# Binding the ribonuclease P protein component of Candidatus Saccharibacteria

This site poses a mixed chemical problem: a face of β-strands exposes nonpolar side chains amid many lysines and arginines. A binder has to cover the greasy surface while accommodating the positive charge around it. All structures and changes in binding described here are predicted, and none has been measured.

Target sequence: MISQQYRFHGHASVRYVLNKGKQARSKELSLKCAGNQRRRTSRMAVVVSKKVLKHAVDRNRTRRRIYEQLRLRLDKFRQVVDLVVIVYQPIDQLSPGQLGEQLDKLLVKLDVIS

Starting design: DEEEFDEEYLQMIKDILKELFEDAKESGDEDTREEALFVASMFAGDSEEQMELFEEFLEEFEGQ

Here is the predicted structure of the unmutated complex.
Amino acid sequence: MISQQYRFHGHASVRYVLNKGKQARSKELSLKCAGNQRRRTSRMAVVVSKKVLKHAVDRNRTRRRIYEQLRLRLDKFRQVVDLVVIVYQPIDQLSPGQLGEQLDKLLVKLDVIS
Amino acid sequence: DEEEFDEEYLQMIKDILKELFEDAKESGDEDTREEALFVASMFAGDSEEQMELFEEFLEEFEGQ
């Protein structure tokens, strides 16, 4: 479970980063990131479409699994980024280790971690 | 080619953004609205259509 400090908490005074950024995809996941010099901590959101998982409890479980893996990696981020994860196929067949490895490969490709 | 690959991806993103927009409108929850704006902003630089979607969300949720 990710703590609230790493989830996006919007504020009217906070400017959005509108650069194109970088993206990387796996079979189940698409990551989009952009550097954000205006903040001291990274922001992230995980989106699961109703087309992927019909029931809200299943979508929320998937979001929590991904947030937990991201939380465990925050100390390895090379810079402050805005990050969005799109889940476009179910991940319930992935173990925590497999999910973490998949996220690591994508984060390396995006130059978010080494 | 990157553009062809991006067109299917952009359509998927457009569909997801519209889903987030409708959910945020129905919820009335401020955190849900701002999460939708954040997500839309991350894709606004990808195309004119994505920028227009972000501007529509911003107008709806912030009134500016």

The binder is a 64-residue, three-helix minibinder. Its helix 2 lies across the target's strands, helix 1 runs from target Arg25 toward Lys50, and helix 3 touches target Tyr16 and Leu18. Each mutant is built from, and compared with, the best design so far. Mutated residues always belong to the binder, and the residues they contact belong to the target.

## Helix 2 and the strand face

What Tyr9 to Phe, Phe38 to Ile, Ala44 to Glu and Asp46 to Gly do together, basically, is reduce predicted binding sharply. Originally, Tyr9 hydrogen-bonds to target Gln23 and Ser30, Phe38 rests on the strands around Ala45 and Val84, Ala44 grazes Leu18, and Asp46 pairs with Lys32. The mutant cannot be placed reliably, so its contacts are unknown. Losing a broad ring and a salt bridge may both matter.

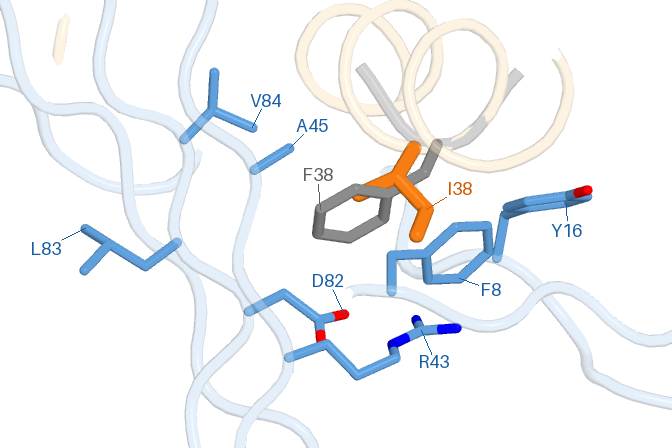
Phe38 to Ile, overlaid on the earlier pose near target Arg43, Ala45 and Val84, with the old side chain gray, the new one orange and target residues blue. Dashes in these pictures mark polar contacts in a single prediction; a bond that most other predictions lack is treated as absent in the text.

Predicted affinity for the target after Met12 to Phe and Phe38 to Leu: greatly reduced. Phe12 keeps the methionine's contact with target Tyr88 and adds Ile86. Leu38, however, holds only Arg43 and Asp82, giving up Met44, Ala45 and Val84. The binder shifts and loses its packing on target Tyr16. Leucine probably covers too little of this surface, though it is not tested alone.

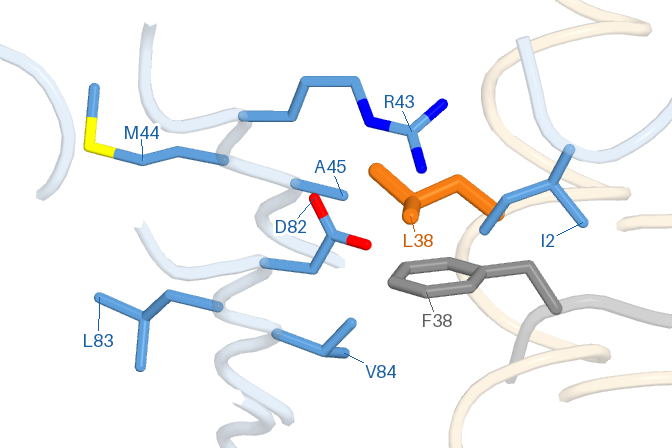
Phe38 to Leu, with target Arg43, Met44, Ala45, Asp82 and Val84.

## Helix 1, the chain ends and the contacts near Lys32

Incorporating Tyr9 to His and Glu62 to Arg is predicted to leave affinity about the same. Like tyrosine, His9 hydrogen-bonds to target Gln23 and Ser30 and lies against Arg25, to which it adds a hydrogen bond. One polar ring seems able to replace another here. Glu62 only brushes target Ala12 and Tyr16, and Arg62 makes no lasting contact. Neither mutation is kept.

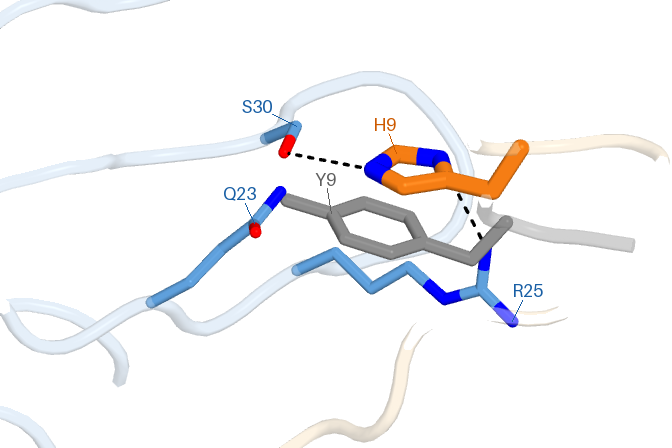
Tyr9 to His, with target Gln23, Arg25 and Ser30.

The combination of Asp1 to Gly, Glu2 to Gly, Gln50 to Phe and Gly63 to Ala is favorable for predicted binding. None of these positions touches the target steadily before or after, although binder Ile16 now packs against target Ser49. The contacts do not explain the gain or single out a mutation. All four are carried forward in the new best design so far.

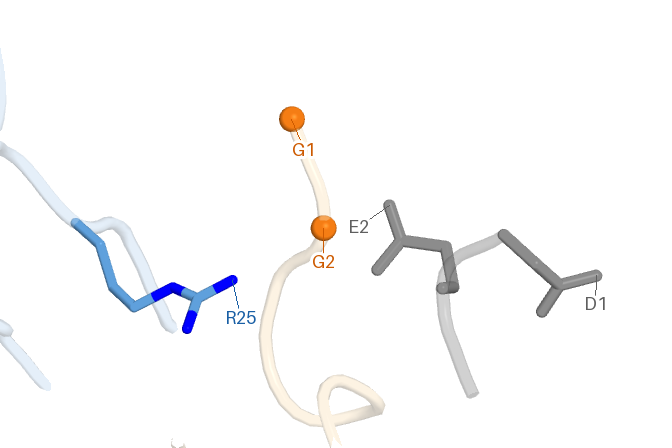
Asp1 to Gly and Glu2 to Gly near target Arg25, with the old binder overlaid on the new pose.

What Gly2 to Gln, Glu19 to Tyr, Glu35 to Gln and Met42 to Ile do, basically, is cut predicted binding heavily. Gln2 merely skims target Gln23. Tyr19 loses the glutamate's hydrogen bonds to Ser49 and the Lys50 backbone, and neutral Gln35 gives up the salt bridge to Arg63. Ile42 stays on Lys32, Asp82 and Val84 but leaves Cys33. The binder moves, and its Asp23 parts from target Lys50. Removing acids from so basic a site is a likely contributor.

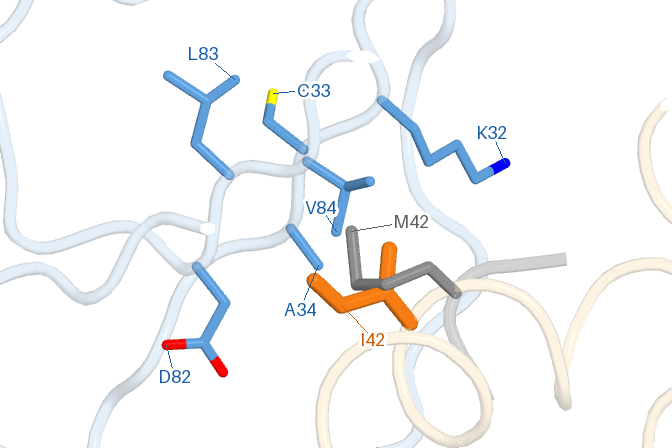
Met42 to Ile, with target Lys32, Cys33, Asp82 and Val84.

Expected affinity after Tyr9 to Arg, Asp15 to Glu, Leu37 to Met and Val39 to Met: far lower. Arg9 loses the hydrogen bonds to target Gln23 and Ser30 and brings positive charge close to Arg25, which probably repels it. Met37 leaves Tyr16. Glu15 preserves a salt bridge to Lys51, and Met39 still covers Val47 and Val84. In the shifted pose, binder Glu19 also loses its hydrogen bonds.

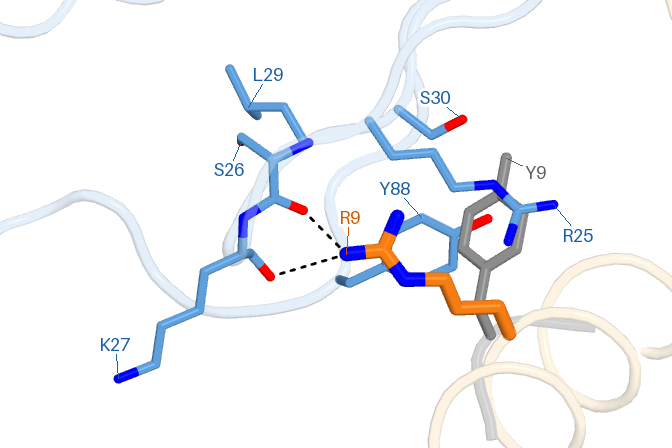
Tyr9 to Arg, with target Arg25, Ser26, Ser30 and Tyr88 and the old binder overlaid on the new pose.

Incorporating Glu3 to Asp, Glu4 to Thr, Ile16 to Phe and Met42 to Tyr is expected to reduce affinity severely. Beforehand, the two glutamates have no stable partners, Ile16 touches target Ser49, and Met42 lies among Lys32, Cys33, Asp82 and Val84. No trustworthy pose emerges for the mutant. Rigid rings may be too bulky at 16 or 42, but that remains a guess.

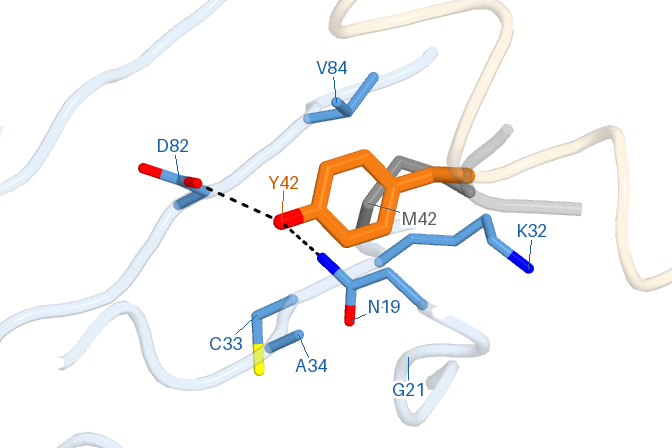
Met42 to Tyr, with target Lys32, Cys33, Asp82 and Val84.

## The rim from Tyr16 to Arg25

Tyr9 to Phe together with Gly45 to Lys is favorable for binding in the model. Phe9 gives up the hydroxyl's hydrogen bonds, stays against target Arg25 and Ser30, and trades Gln23 for Tyr88. Lys45 replaces glycine's backbone hydrogen bond to Leu18 with packing along Leu18, Asn19 and Lys20, presumably using its long hydrocarbon stem.

Binder Glu3 also settles against target Gln23 and Ala24 and forms a salt bridge with Arg25, while binder Leu20 leaves Val47 and Met42 loses its backbone bond to Lys32. Both mutations are kept, and they share the credit. Phe9 also appears in the first mutant, so that loss more likely comes from the mutations accompanying it.

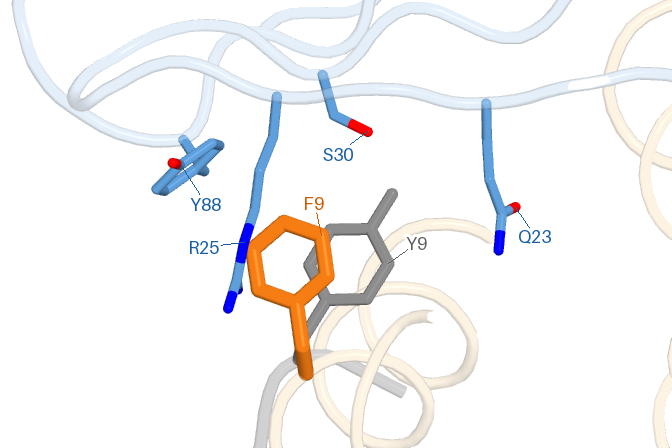
Tyr9 to Phe, with target Gln23, Arg25, Ser30 and Tyr88.

What Met12 to Ile and Leu37 to Ile do, basically, is weaken predicted binding. Ile37 still packs on target Tyr16, but the shorter Ile12 hardly reaches Tyr88. Some contacts appear elsewhere, yet binder Glu3 loses its salt bridge to Arg25 and Phe5 leaves Ala24. Reduced reach at 12, or β-branching within the helices, could be responsible.

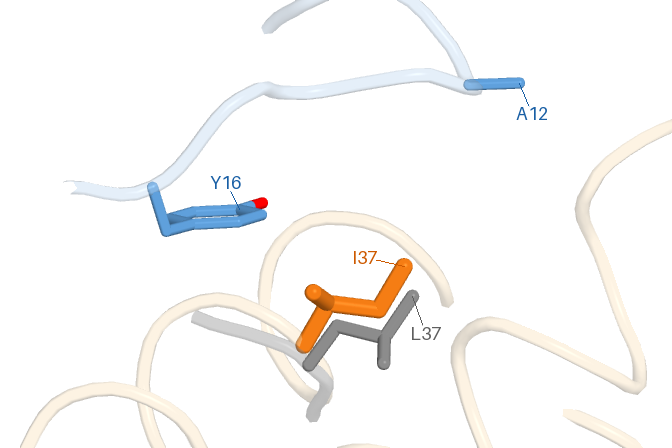
Leu37 to Ile, with target Ala12 and Tyr16.

Computed affinity after Glu3 to Met, Phe9 to Met, Glu34 to Gln and Glu35 to Arg: greatly reduced. Met9 keeps the ring's partners, but the other mutations remove salt bridges: from position 3 to target Arg25 and Lys109, from 34 to Arg15, and from 35 to Arg63. The pose changes, and binder Phe5 and Leu37 lose packing. Poorer charge complementarity is the likeliest explanation.

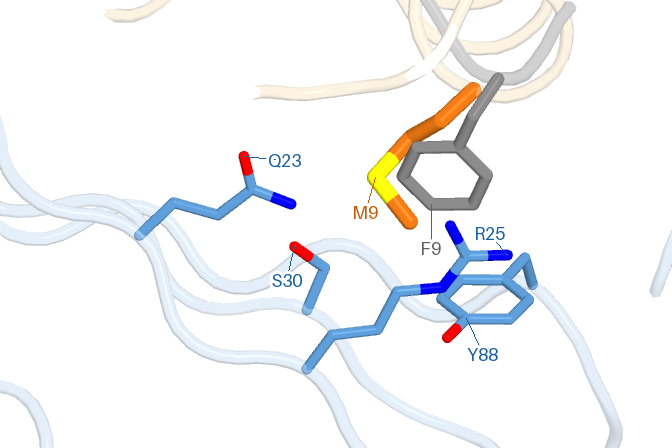
Phe9 to Met, with target Arg25, Ser30 and Tyr88 and the old binder overlaid on the new pose.

Incorporating Asp6 to Thr and Arg33 to Ile is predicted to lower affinity substantially. Asp6 only grazes target Arg25, and Thr6 has no steady partner. Neither residue at 33 engages the target, and binder Met42 even regains its backbone bond to Lys32. The contacts do not account for so large a drop.

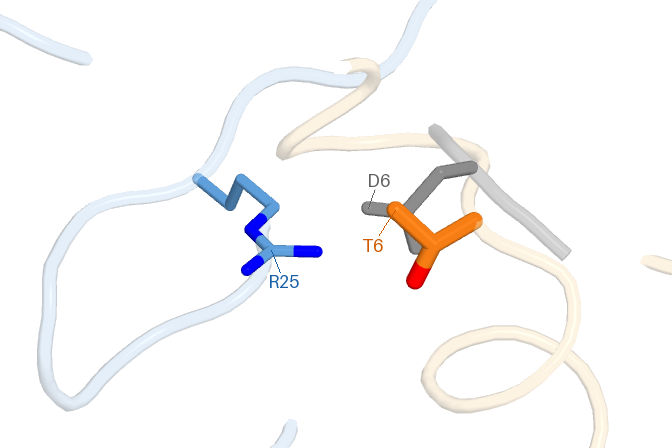
Asp6 to Thr, with target Arg25.

The set Leu37 to Met, Phe38 to Tyr, Phe43 to Tyr and Phe54 to Ala is strongly unfavorable for predicted binding. Tyr43 retains target Lys32 and Ile86. Tyr38 adds hydrogen bonds to the backbone of Arg43 and Leu83 but leaves Val84. Met37 moves from Tyr16 to Phe8 and Val14, little Ala54 loses Tyr16 and Leu18, and binder Ser41 also leaves Tyr16. Uncovering that tyrosine may cost more than the new hydrogen bonds return.

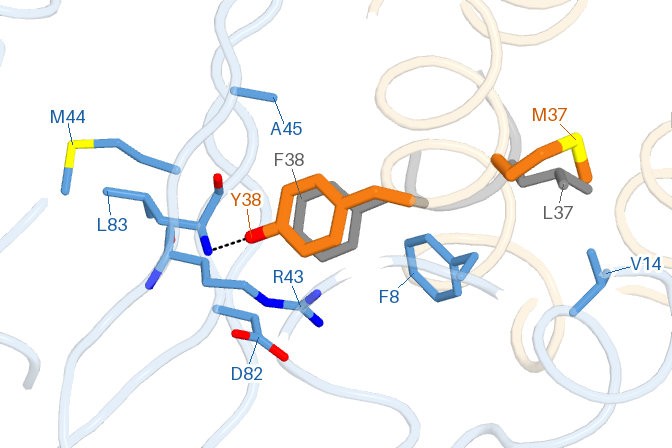
Phe38 to Tyr and Leu37 to Met, with target Phe8, Val14, Arg43 and Leu83.

## The N-terminal loop and the helical contacts

What Glu4 to Pro and Asp6 to Thr do, basically, is lower expected binding. The original residues only brush target Gln23 and Arg25, respectively, and their replacements make no steady contact. Their neighbors suffer: binder Glu3 loses its backbone bond to Gln23, and both Glu3 and Phe5 leave Ala24. Proline may restrict the loop's shape, although Thr6, common to two weaker mutants, is also suspect.

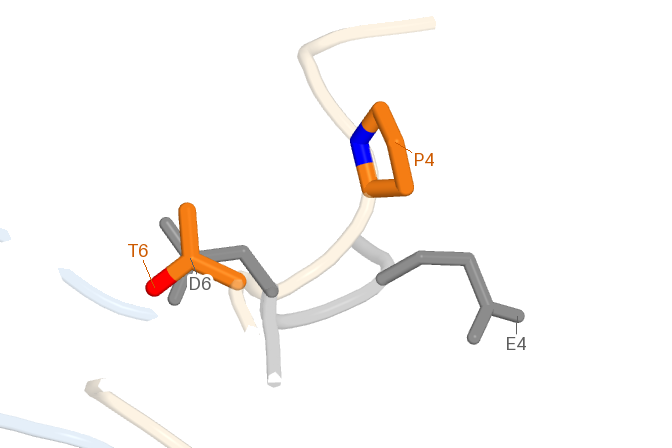
Glu4 to Pro and Asp6 to Thr, with the old binder overlaid on the new pose and no target residue close enough to draw.

Modelled affinity after Phe5 to Met, Lys14 to Leu, Glu34 to Asp and Glu59 to Ala: much reduced. Phe5 lies along target Gln23, Ala24 and Arg25, whereas Met5 finds no stable place. Asp34 keeps the charge but loses Phe8 and the salt bridge to Arg15, suggesting that glutamate's length matters. Positions 14 and 59 stay out of contact, and the binder shifts.

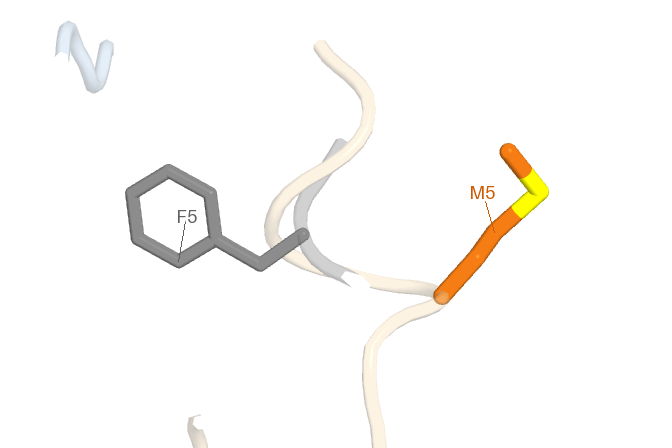
Phe5 to Met, with the old binder overlaid on the new pose and no target residue within drawing range.

Incorporating Phe5 to Glu, Val39 to Tyr, Phe43 to Gln and Lys45 to Tyr is expected to reduce affinity drastically. All four original residues pack on the target: Phe5 around Ala24, Val39 on Val47 and Val84, Phe43 on Lys32 and Ile86, and Lys45 around Asn19. The mutant has no dependable pose. Replacing two nonpolar rings with polar groups and enlarging a central valine could each contribute.

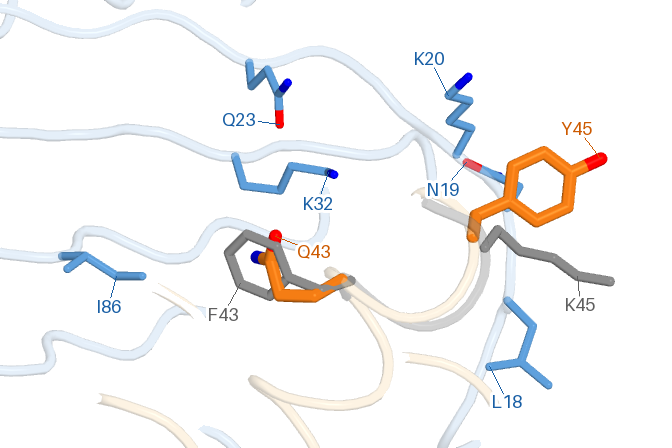
Lys45 to Tyr and Phe43 to Gln, overlaid on the earlier pose near target Leu18, Asn19, Lys20, Lys32 and Ile86.

Combining Phe5 to Tyr, Phe9 to Val, Glu35 to Lys and Phe54 to Met is highly unfavorable for computed binding. Tyr5 moves from target Ala24 and Arg25 toward Lys32, and Val9 keeps only Arg25. Lys35 loses Ala45 and the Arg63 salt bridge, while Met54 leaves Tyr16 and Leu18. The binder is displaced, plausibly through both lost ring packing and the charge reversal.

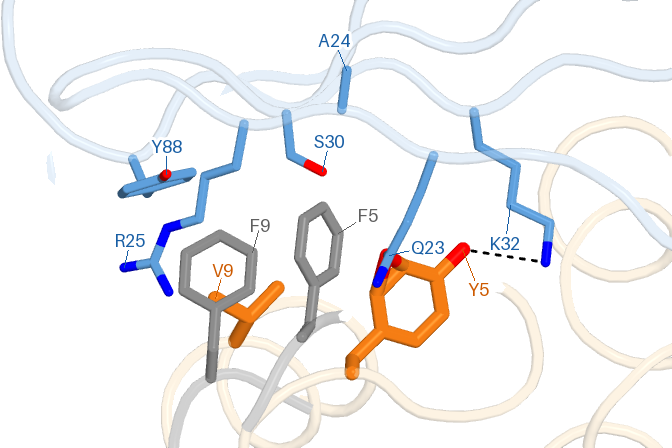
Phe5 to Tyr and Phe9 to Val, with target Gln23, Arg25, Ser30, Lys32 and Tyr88.

What Phe9 to Gln and Glu19 to Asn do, basically, is reduce predicted binding steeply. Gln9 hydrogen-bonds to target Arg25 but loses Ser30 and Tyr88, and binder Phe5 slips off Ala24 and Arg25. Asn19, shorter than glutamate and uncharged, no longer holds target Ser49 or Lys50. Helix 1 thus appears to loosen at both ends.

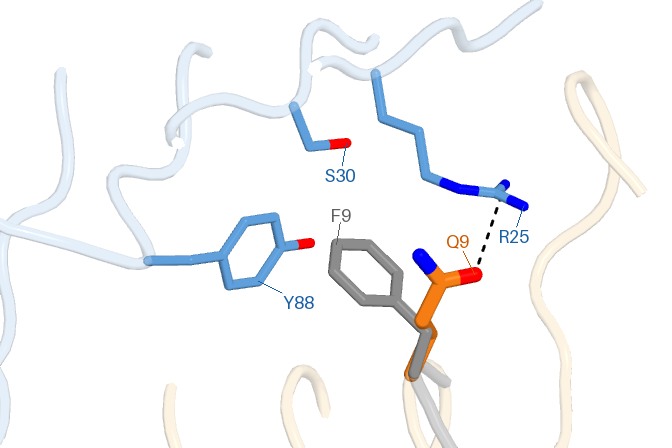
Phe9 to Gln, with target Arg25, Ser30 and Tyr88.

Predicted affinity after Glu3 to Met, Glu35 to Pro, Val39 to Met and Leu58 to Asp: far weaker. Met3 abandons the glutamate's contacts around target Arg25 and Lys109. Pro35 loses the Arg63 salt bridge and may distort helix 2. Met39 adds Ile86 to its partners, but neighboring Phe38 leaves Val84. Asp58 touches Ala12, where leucine only grazed Tyr16. The lost salt bridges probably contribute.

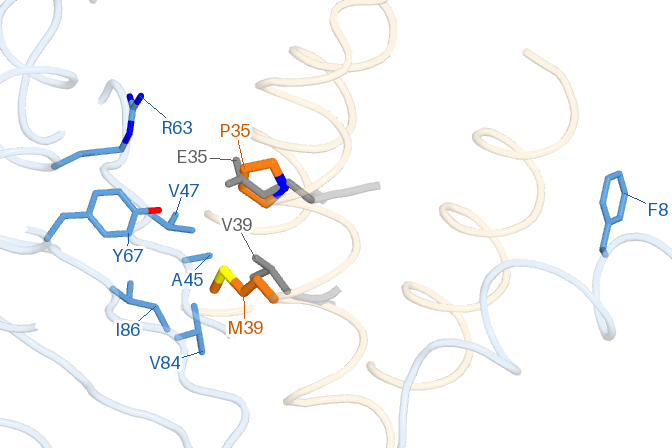
Val39 to Met and Glu35 to Pro, with target Ala45, Val47, Arg63, Val84 and Ile86.

## The interface as a whole

The best design overall is the mutant that adds Phe9 and Lys45 to the earlier Gly1, Gly2, Phe50 and Ala63. It has a confidently modelled interface and is predicted to bind far better than the starting design.

Final design: GGEEFDEEFLQMIKDILKELFEDAKESGDEDTREEALFVASMFAKDSEEFMELFEEFLEEFEAQ

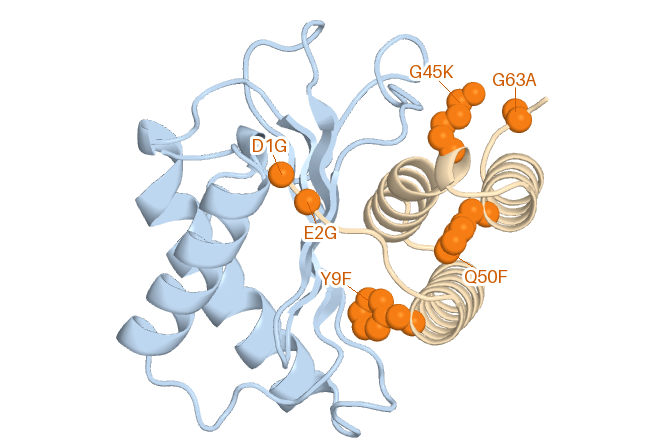
The whole final complex, with the target pale blue, the binder pale orange and side chains that differ from the start as orange spheres.

Because mutations come in groups, preferences at single positions are inferences. The predictions favor a nonpolar center, with binder Phe38, Val39, Met42 and Phe43 covering the strands around target Ala45, Val47, Val84 and Ile86. Binder Leu37 and Phe54 cover target Tyr16, and Met12 reaches Tyr88. Near target Arg25, the predictions favor rings: phenylalanine at binder position 5 and at 9, where tyrosine and histidine also seem workable.

Around this center they favor acids facing basic target residues: Glu3 at Arg25 and Lys109, Glu19 and Asp23 at Lys50, Glu34 at Arg15, Glu35 at Arg63, and Asp46 at Lys32. Positive charge is not excluded everywhere, since binder Lys45 packs along the target's Leu18 to Lys20. The changes to avoid, according to the predictions, are neutralizing or shortening the paired acids, placing positive charge at 9 or 35, shrinking the packing rings, and putting bulky rings at 39 or 42.